User: How does this starting nanobody sit on its target, an XRE family transcriptional regulator from Bifidobacterium pseudolongum?

Nanobody: QVQLVESGGGLVQAGGSLRLACIASGRTFSIPDMAWFRQAPGKEREFVAAISSSGGSTYYGESVKGRFTISRDNAKNTVYLQMNRLKPEDTAVYFCAASVGFSPDRRNAANYLFWGQGTQVTVSS

Target: MDKTQWLNNATHNASAEGISETAKIPRATVFRRKRDMSFTAEEVIAIARAYHANPLTGLVAFGYLTEQEAGMAAGRERLTLDAAGDETLLEELARRLGHRIN

Predicted structure:
Amino acid sequence: MDKTQWLNNATHNASAEGISETAKIPRATVFRRKRDMSFTAEEVIAIARAYHANPLTGLVAFGYLTEQEAGMAAGRERLTLDAAGDETLLEELARRLGHRIN
Amino acid sequence: QVQLVESGGGLVQAGGSLRLACIASGRTFSIPDMAWFRQAPGKEREFVAAISSSGGSTYYGESVKGRFTISRDNAKNTVYLQMNRLKPEDTAVYFCAASVGFSPDRRNAANYLFWGQGTQVTVSS
């Protein structure tokens, strides 16, 4: 997946203004970055987090990580709650909270 | 490195069935979430189905819901797509995809790092 494909998928084809508002990056910066596909690693991470996309895939698409490095980073990282939104995370949380006991 | 190889594509008449398989090989760091996407000529890639790493959750695109079933066998590192009541509009190249780490939105292609080369499915009227 190239830079443009990743950005459009992650943001659901958002405009530069939409990205600026959602990821809290100044409008002028987003317009330049989107024109040149020159988002920095920090900006890629901020966009991914704001749109609930995986930052590692974005960093690979922009060339800041290789696929191998992303795989190793994911294997070393604990599950991160900042990307919550599916039942796998909820299942893990329920287990840790002992949710029902009895 | 993770390699995904799709199989089971081919030509089928409308109303027929196909079963796709995707076999993951190579080094993996955790059991990934898996998905199928498809792309018809001149169209954008479309989400078809996804399954969580445990197999406990499944997701379907609206155009295939009720006709397609995703499943997985983690002992064989394989994910399946059972496609029933096929229509000509299901004609596309079908791609298997695997996540890296946690997948916050399993319907979004941006959350899948590893992709197969695709298998052609053609549904004749």

Advisor: Mostly through CDR3. The binder's Val100, Phe102 and Asn111 hydrogen-bond with target Asn54, and its Pro104 rests on target His52 and Ala53. Its Asn108 and Ala110 meet the target helix around Asn9, while its Leu113 lies against target Val60 and Glu67. CDR1 adds Phe29, near target Gly71. Numbering runs sequentially along each chain rather than by an antibody scheme. All structures and outcomes here are computed, with nothing measured.

User: The first step is F29L. Binder Phe29 touches target Gly71, Met72 and Gly75. Does the replacement leave binding unchanged?

Advisor: Yes, predicted binding is about the same, and the starting design stays. Leu29 makes no lasting target contact, which suggests that the ring's contacts contribute little.

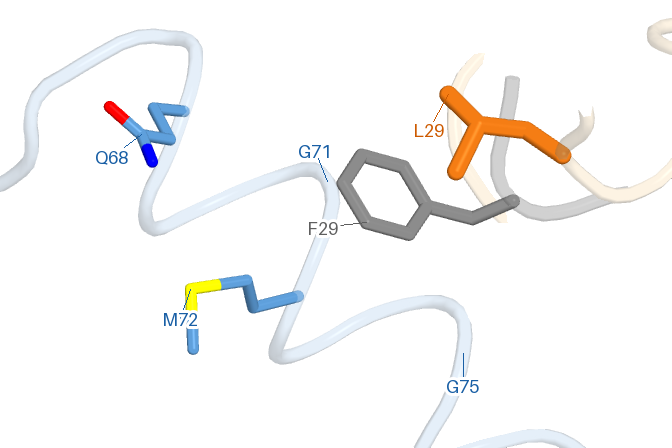
F29L near target Gly71, Met72 and Gly75, with the old side chain gray, the new one orange and target residues blue. Each close-up shows one of several predicted models, with close polar atoms joined by dashes; the text counts only contacts that most of the models share.

User: The backbone of binder Val100 hydrogen-bonds to target Asn54. Does V100N hurt binding?

Advisor: Yes, it is predicted to hurt. No reliable pose emerges, so the new contacts are unknown. Valine's branched, nonpolar side chain may help hold the backbone in place for that bond.

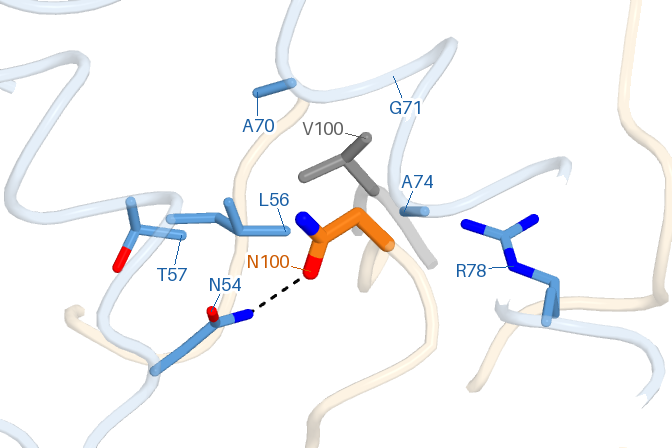
V100N with target Asn54, Thr57 and Ala74.

User: Binder Pro104 rests on target His52 and Ala53. Does P104F cost us anything?

Advisor: No, it gains predicted binding and becomes the best design so far. Phe104 keeps those contacts and extends to target Asn54 and Pro55, so the broad ring probably helps by covering more of this loop. Binder Phe102 also trades its backbone bond to target Asn54 for contact with Arg78 and Leu81.

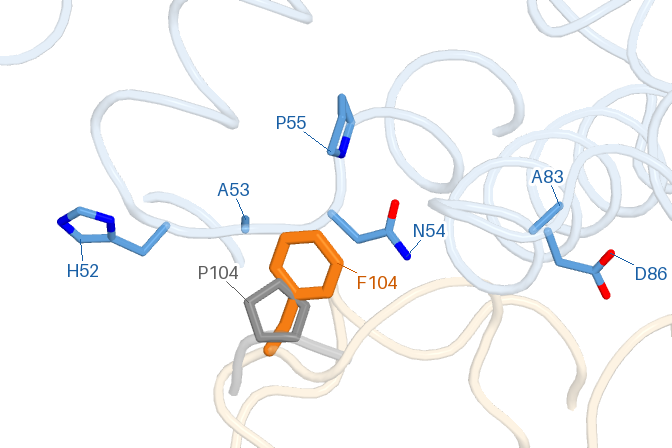
P104F with target His52, Ala53, Asn54 and Pro55.

User: In that design, Ala110 hydrogen-bonds through its backbone to target Trp6 and Thr57 and touches Asn9 and Ala10. Does A110T leave binding unchanged?

Advisor: No, modelled binding goes down. Thr110 touches target Trp6, Asn9 and Ala10 and keeps the bond to Thr57, but loses the one to Trp6. Binder Asn111 loses its bond to target Asn54, and binder Phe29 and Phe102 also have altered contacts. The extra bulk may unsettle a close fit.

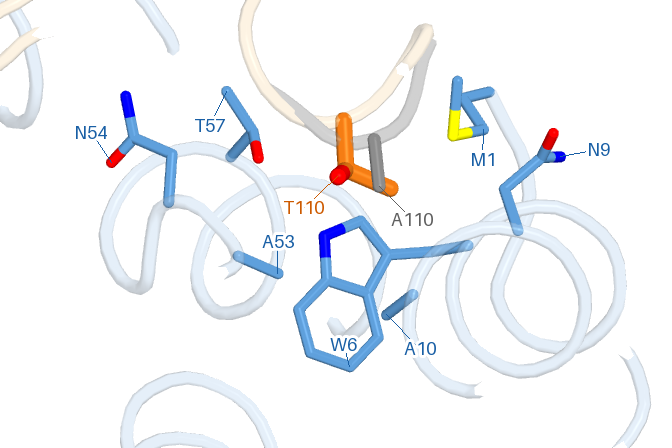
A110T with target Trp6, Asn9, Ala10 and Thr57.

User: Binder Phe29 still lies on target Gly71, Met72 and Gly75. Does F29P hurt binding?

Advisor: Yes, binding is predicted to weaken. Pro29 reaches only target Gly75, and binder Phe102 leaves target Leu81. Since leucine is tolerated here without lasting contacts, proline's backbone restriction is a likelier cause than the missing ring.

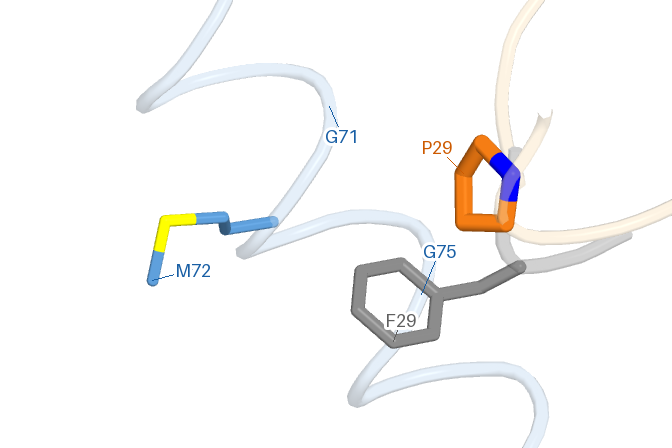
F29P with target Gly71, Met72 and Gly75.

User: Binder Asn108 hydrogen-bonds to the backbone of target Asn9. Does N108H cost us any binding?

Advisor: Yes, a great deal in the prediction. The binder can no longer be placed with confidence. Histidine can form hydrogen bonds, but its ring may not fit where the smaller amide does.

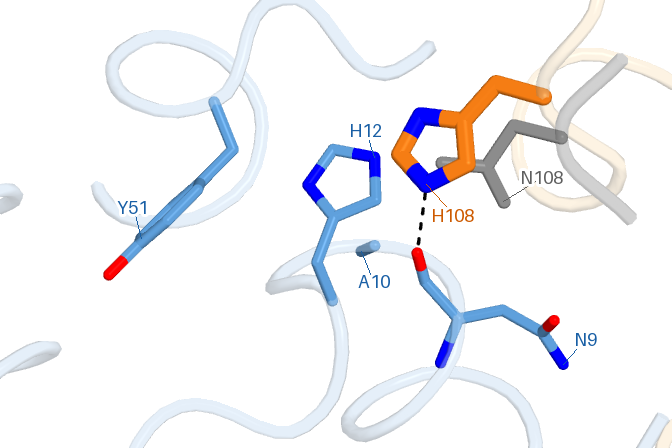
N108H with target Asn9, Ala10 and His12.

User: Binder Asn111 hydrogen-bonds to the backbone of target Asn54. Does N111G leave binding unchanged?

Advisor: No, computed binding falls sharply, and there is no dependable pose. Glycine has no side chain to make that bond, and its flexibility may also loosen CDR3.

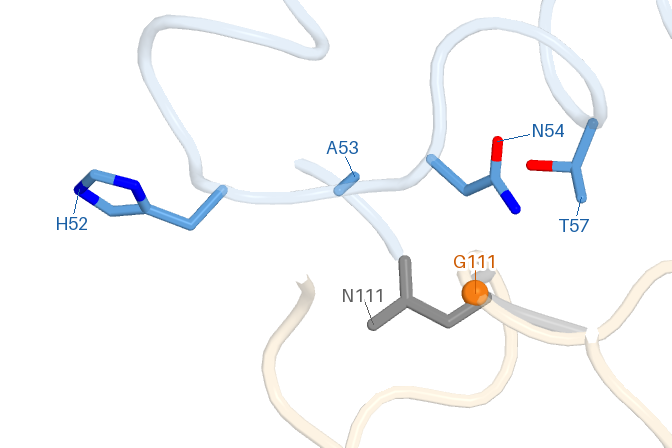
N111G with target Ala53, Asn54 and Thr57.

User: N111S puts a hydroxyl in place of the same amide that bonds to target Asn54. Does it hurt binding?

Advisor: Yes, the predicted loss is again large, and the pose is uncertain. Serine is probably too short to reproduce asparagine's bond, so polarity alone seems insufficient.

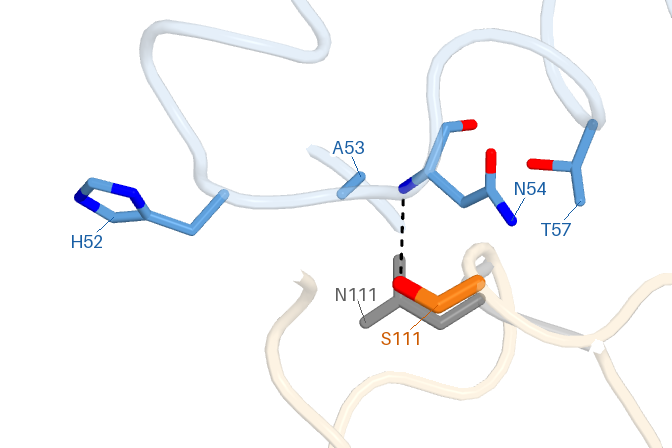
N111S with target Ala53, Asn54 and Thr57.

User: Back at binder Asn108, with its bond to the backbone of target Asn9, does N108I cost us anything?

Advisor: Yes, predicted binding is weaker. Ile108 only grazes target Asn9 and His12, and its side chain cannot hydrogen-bond, which likely explains the drop. Among other shifts, binder Ala110 gains a backbone bond to target Asn9, while binder Val100 loses its bond to target Asn54.

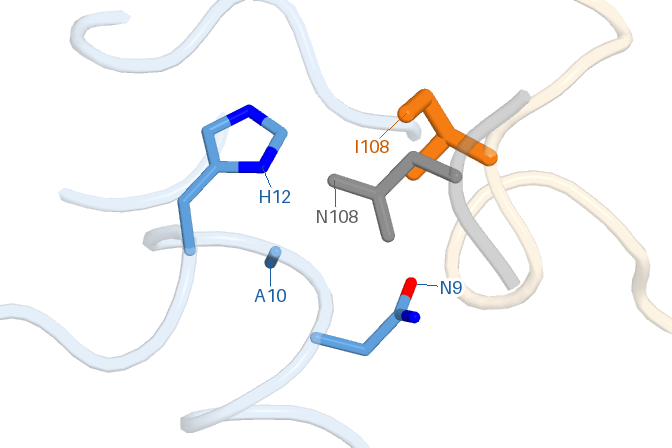
N108I with target Asn9, Ala10 and His12.

User: Does N108T, replacing that same partner of target Asn9, leave binding unchanged?

Advisor: No, modelled binding drops steeply. Thr108 hardly reaches target Asn9 and His12. The backbones of binder Ala109 and Ala110 gain bonds to target Asn9, but the bond from Ala110 to target Trp6 disappears. Together, the replacements here suggest that the reach and geometry of asparagine's amide matter.

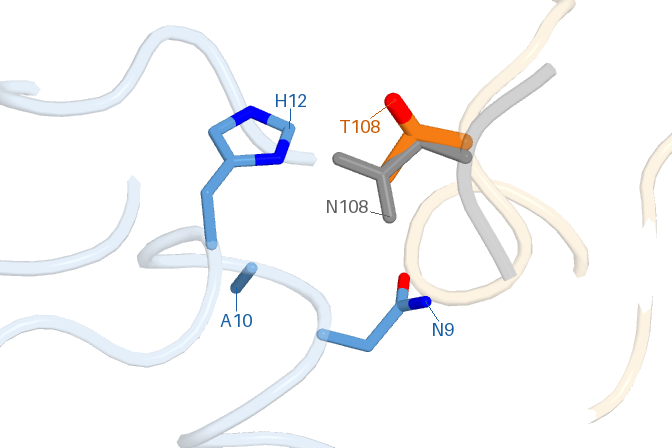
N108T with target Asn9, Ala10 and His12.

User: In CDR1 of the best design so far, Ser30 touches target Arg78. Does S30Y hurt binding?

Advisor: Yes, it is expected to. Tyr30 touches target Ala74 as well as Arg78, but binder Phe29 leaves target Gly71 and binder Phe102 leaves target Leu81. Making room for the ring may cost more than its added contact returns.

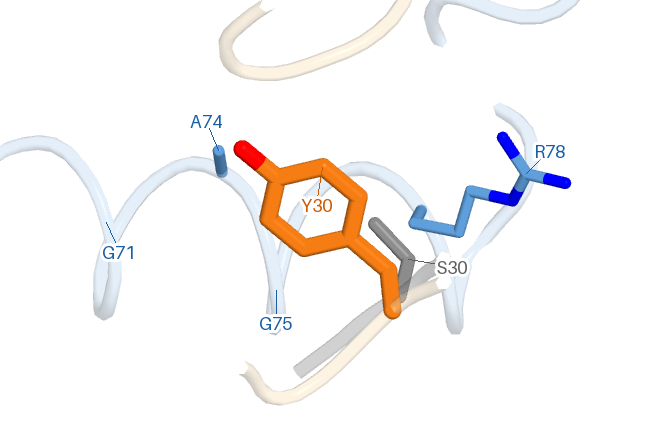
S30Y with target Ala74 and Arg78, the old binder laid onto the new pose.

User: Binder Leu113 now sits against target Thr57, Val60 and Glu67. Does L113I cost us any binding?

Advisor: Yes, the predicted cost is large. Ile113 touches the same target residues, so the contacts don't explain it. Branching closer to the backbone might spoil the fit or the loop's shape.

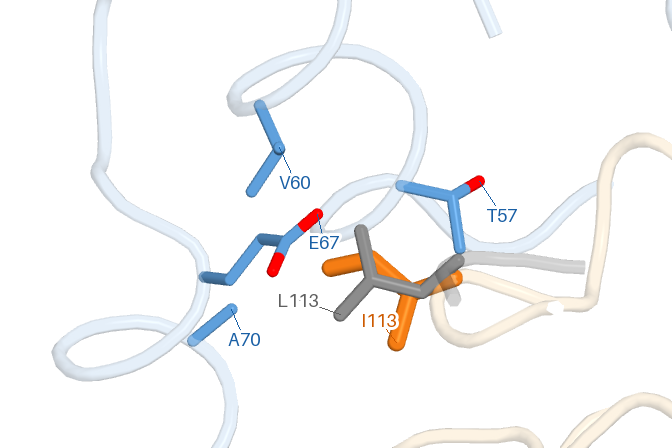
L113I with target Thr57, Val60 and Glu67.

User: Binder Ala110 lies on target Asn9 and Ala10, with backbone bonds to Trp6 and Thr57. Does A110K leave binding unchanged?

Advisor: No, computed binding is far weaker, with no trustworthy pose. As with threonine, space is the likely problem, and lysine also brings a charge that could be costly to bury.

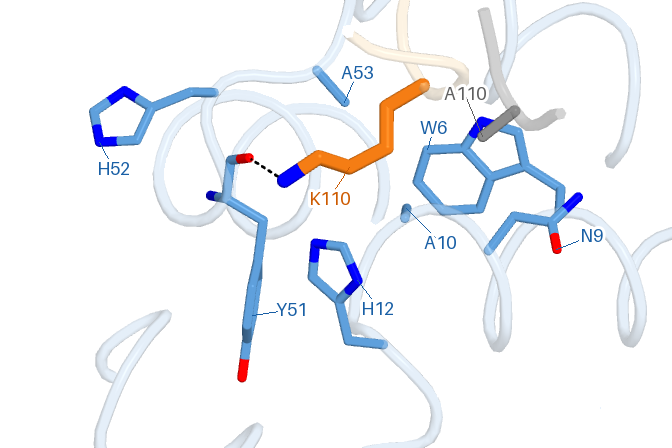
A110K with target Trp6, Asn9 and Ala10.

User: Binder Pro32, in CDR1, has no consistent contact with the target. Does P32N hurt binding?

Advisor: No, it is predicted to help, and it joins P104F in the best design so far. Asn32 has no consistent contact either, while binder Phe102 leaves target Leu81 and binder Leu113 leaves target Glu67. None of that accounts for the gain. Removing proline may let CDR1 settle more favorably.

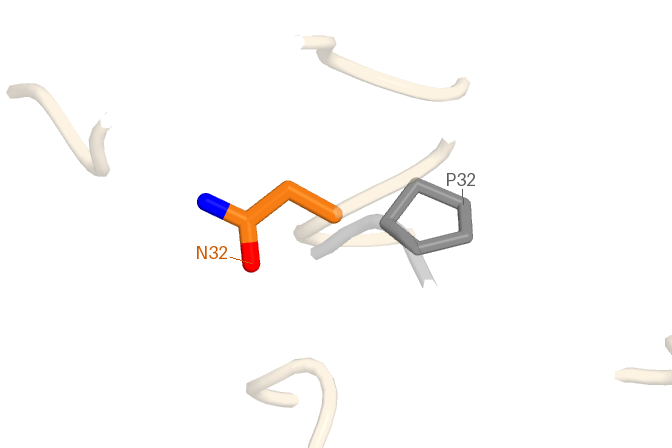
P32N, with no target residue close enough to be drawn.

User: With Asn32 in place, binder Phe29 only brushes target Gly71 and Gly75. Does F29L cost us anything now?

Advisor: No, predicted binding holds about level, and Phe29 stays. Leu29 just skims target Arg78, and binder Ser30 gains a hydrogen bond to the backbone of target Gly71. The ring again appears dispensable.

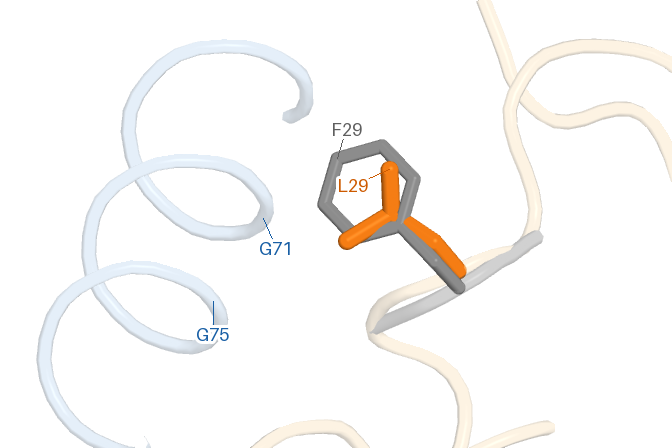
F29L with target Gly71 and Gly75.

User: Binder Leu113 currently contacts target Thr57, Val60 and Ala70. Does L113P leave binding unchanged?

Advisor: No, modelled binding falls a long way, and no clear pose remains. Proline probably cannot cover this largely nonpolar patch as leucine does, and it may distort the end of CDR3.

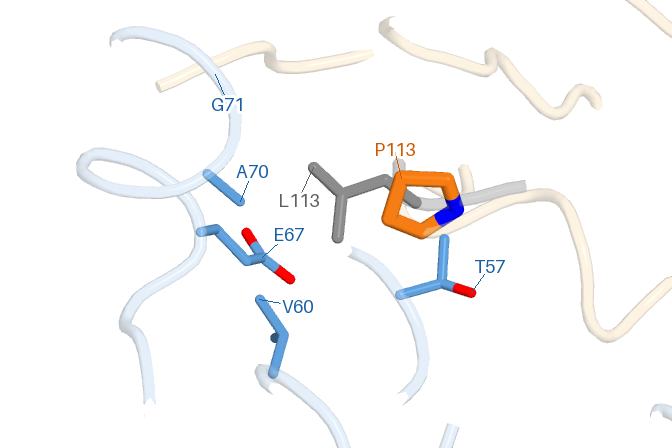
L113P with target Thr57, Val60 and Ala70, the variant laid onto the earlier design's pose.

User: Binder Phe104 covers the target from His52 through Pro55. Does F104G hurt binding?

Advisor: Yes, badly, by the prediction. Gly104 retains only a glancing contact with target His52. With phenylalanine outperforming both proline and glycine, this position seems to reward side-chain surface laid across the target loop.

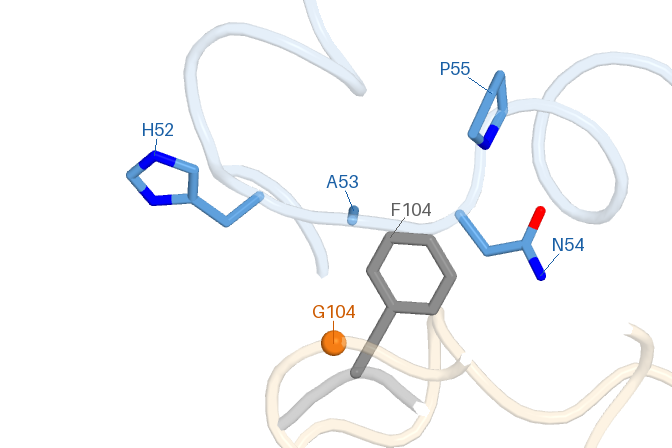
F104G with target His52, Ala53, Asn54 and Pro55.

User: Binder Phe102 now makes only faint contact with target Arg78. Does F102V cost us any binding?

Advisor: No, predicted binding improves, and the replacement is carried forward. Val102 rests against target Leu81. A compact nonpolar side chain may fit against that leucine more readily than the bulky ring does.

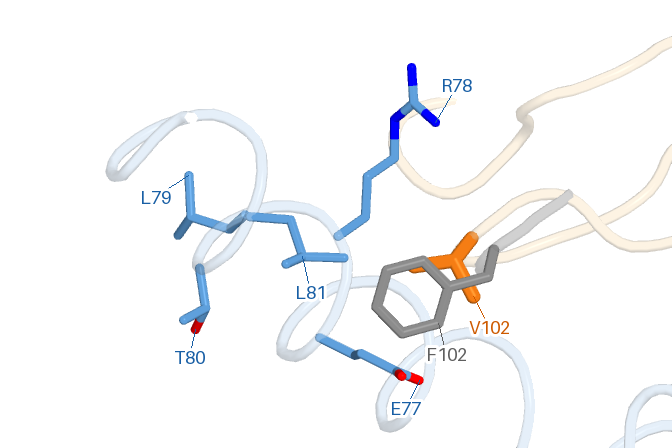
F102V with target Arg78 and Leu81.

User: In that design, Leu113 still lies on target Thr57, Val60 and Ala70. Does L113Q leave binding unchanged?

Advisor: No, expected binding is much weaker, and the binder's placement becomes unreliable. A polar amide probably suits this patch poorly. Taken with isoleucine and proline, this suggests that both leucine's shape and its nonpolar character count.

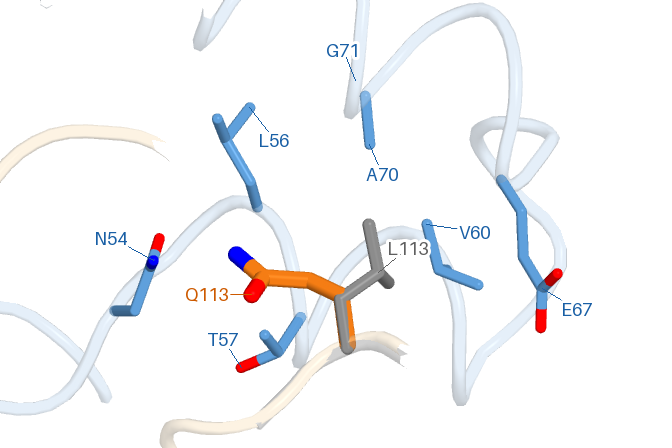
L113Q with target Thr57, Val60 and Ala70, the variant laid onto the earlier design's pose.

User: Which design is best overall?

Advisor: The one carrying P32N, F102V and P104F. It is predicted to bind far better than the start, with a confidently modelled interface.

Its sequence is: QVQLVESGGGLVQAGGSLRLACIASGRTFSINDMAWFRQAPGKEREFVAAISSSGGSTYYGESVKGRFTISRDNAKNTVYLQMNRLKPEDTAVYFCAASVGVSFDRRNAANYLFWGQGTQVTVSS

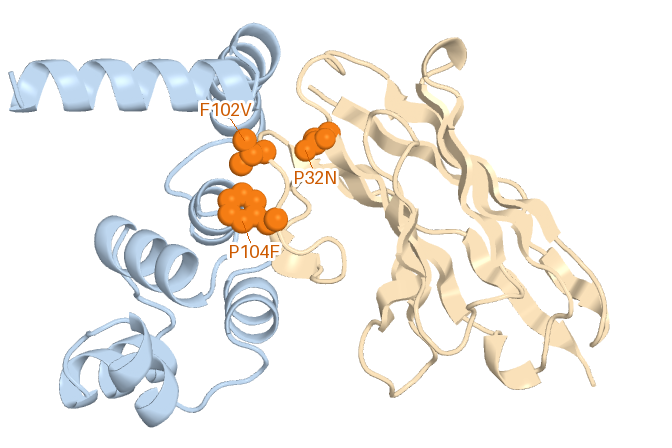
The whole final complex, with the target pale blue, the binder pale orange and the side chains that differ from the start as orange spheres.

User: What does this target want from a binder?

Advisor: The predictions favor an interface carried by CDR3. They favor asparagine at binder positions 108 and 111, bonding to the backbones of target Asn9 and Asn54, respectively. Between them, a small Ala110 lies close to the target and bonds through its own backbone to target Trp6 and Thr57.

Around those bonds, they favor nonpolar side chains of particular shapes: a broad Phe104 over target His52 through Pro55, Leu113 on target Thr57, Val60 and Ala70, and a compact Val102 against target Leu81. Binder Val100, which bonds to target Asn54 and touches Ala74, is also worth keeping.

In CDR1, position 29 accepts phenylalanine or leucine. Position 32 does better with asparagine than proline, and in the final design it touches target Arg78, although its gain appears before that contact does.

The predictions argue against enlarging binder Ala110, exchanging Asn108 or Asn111, stripping the side chain from position 104, or placing proline at 29, tyrosine at 30 or asparagine at 100. They also argue against altering Leu113, where even isoleucine brings a large predicted loss.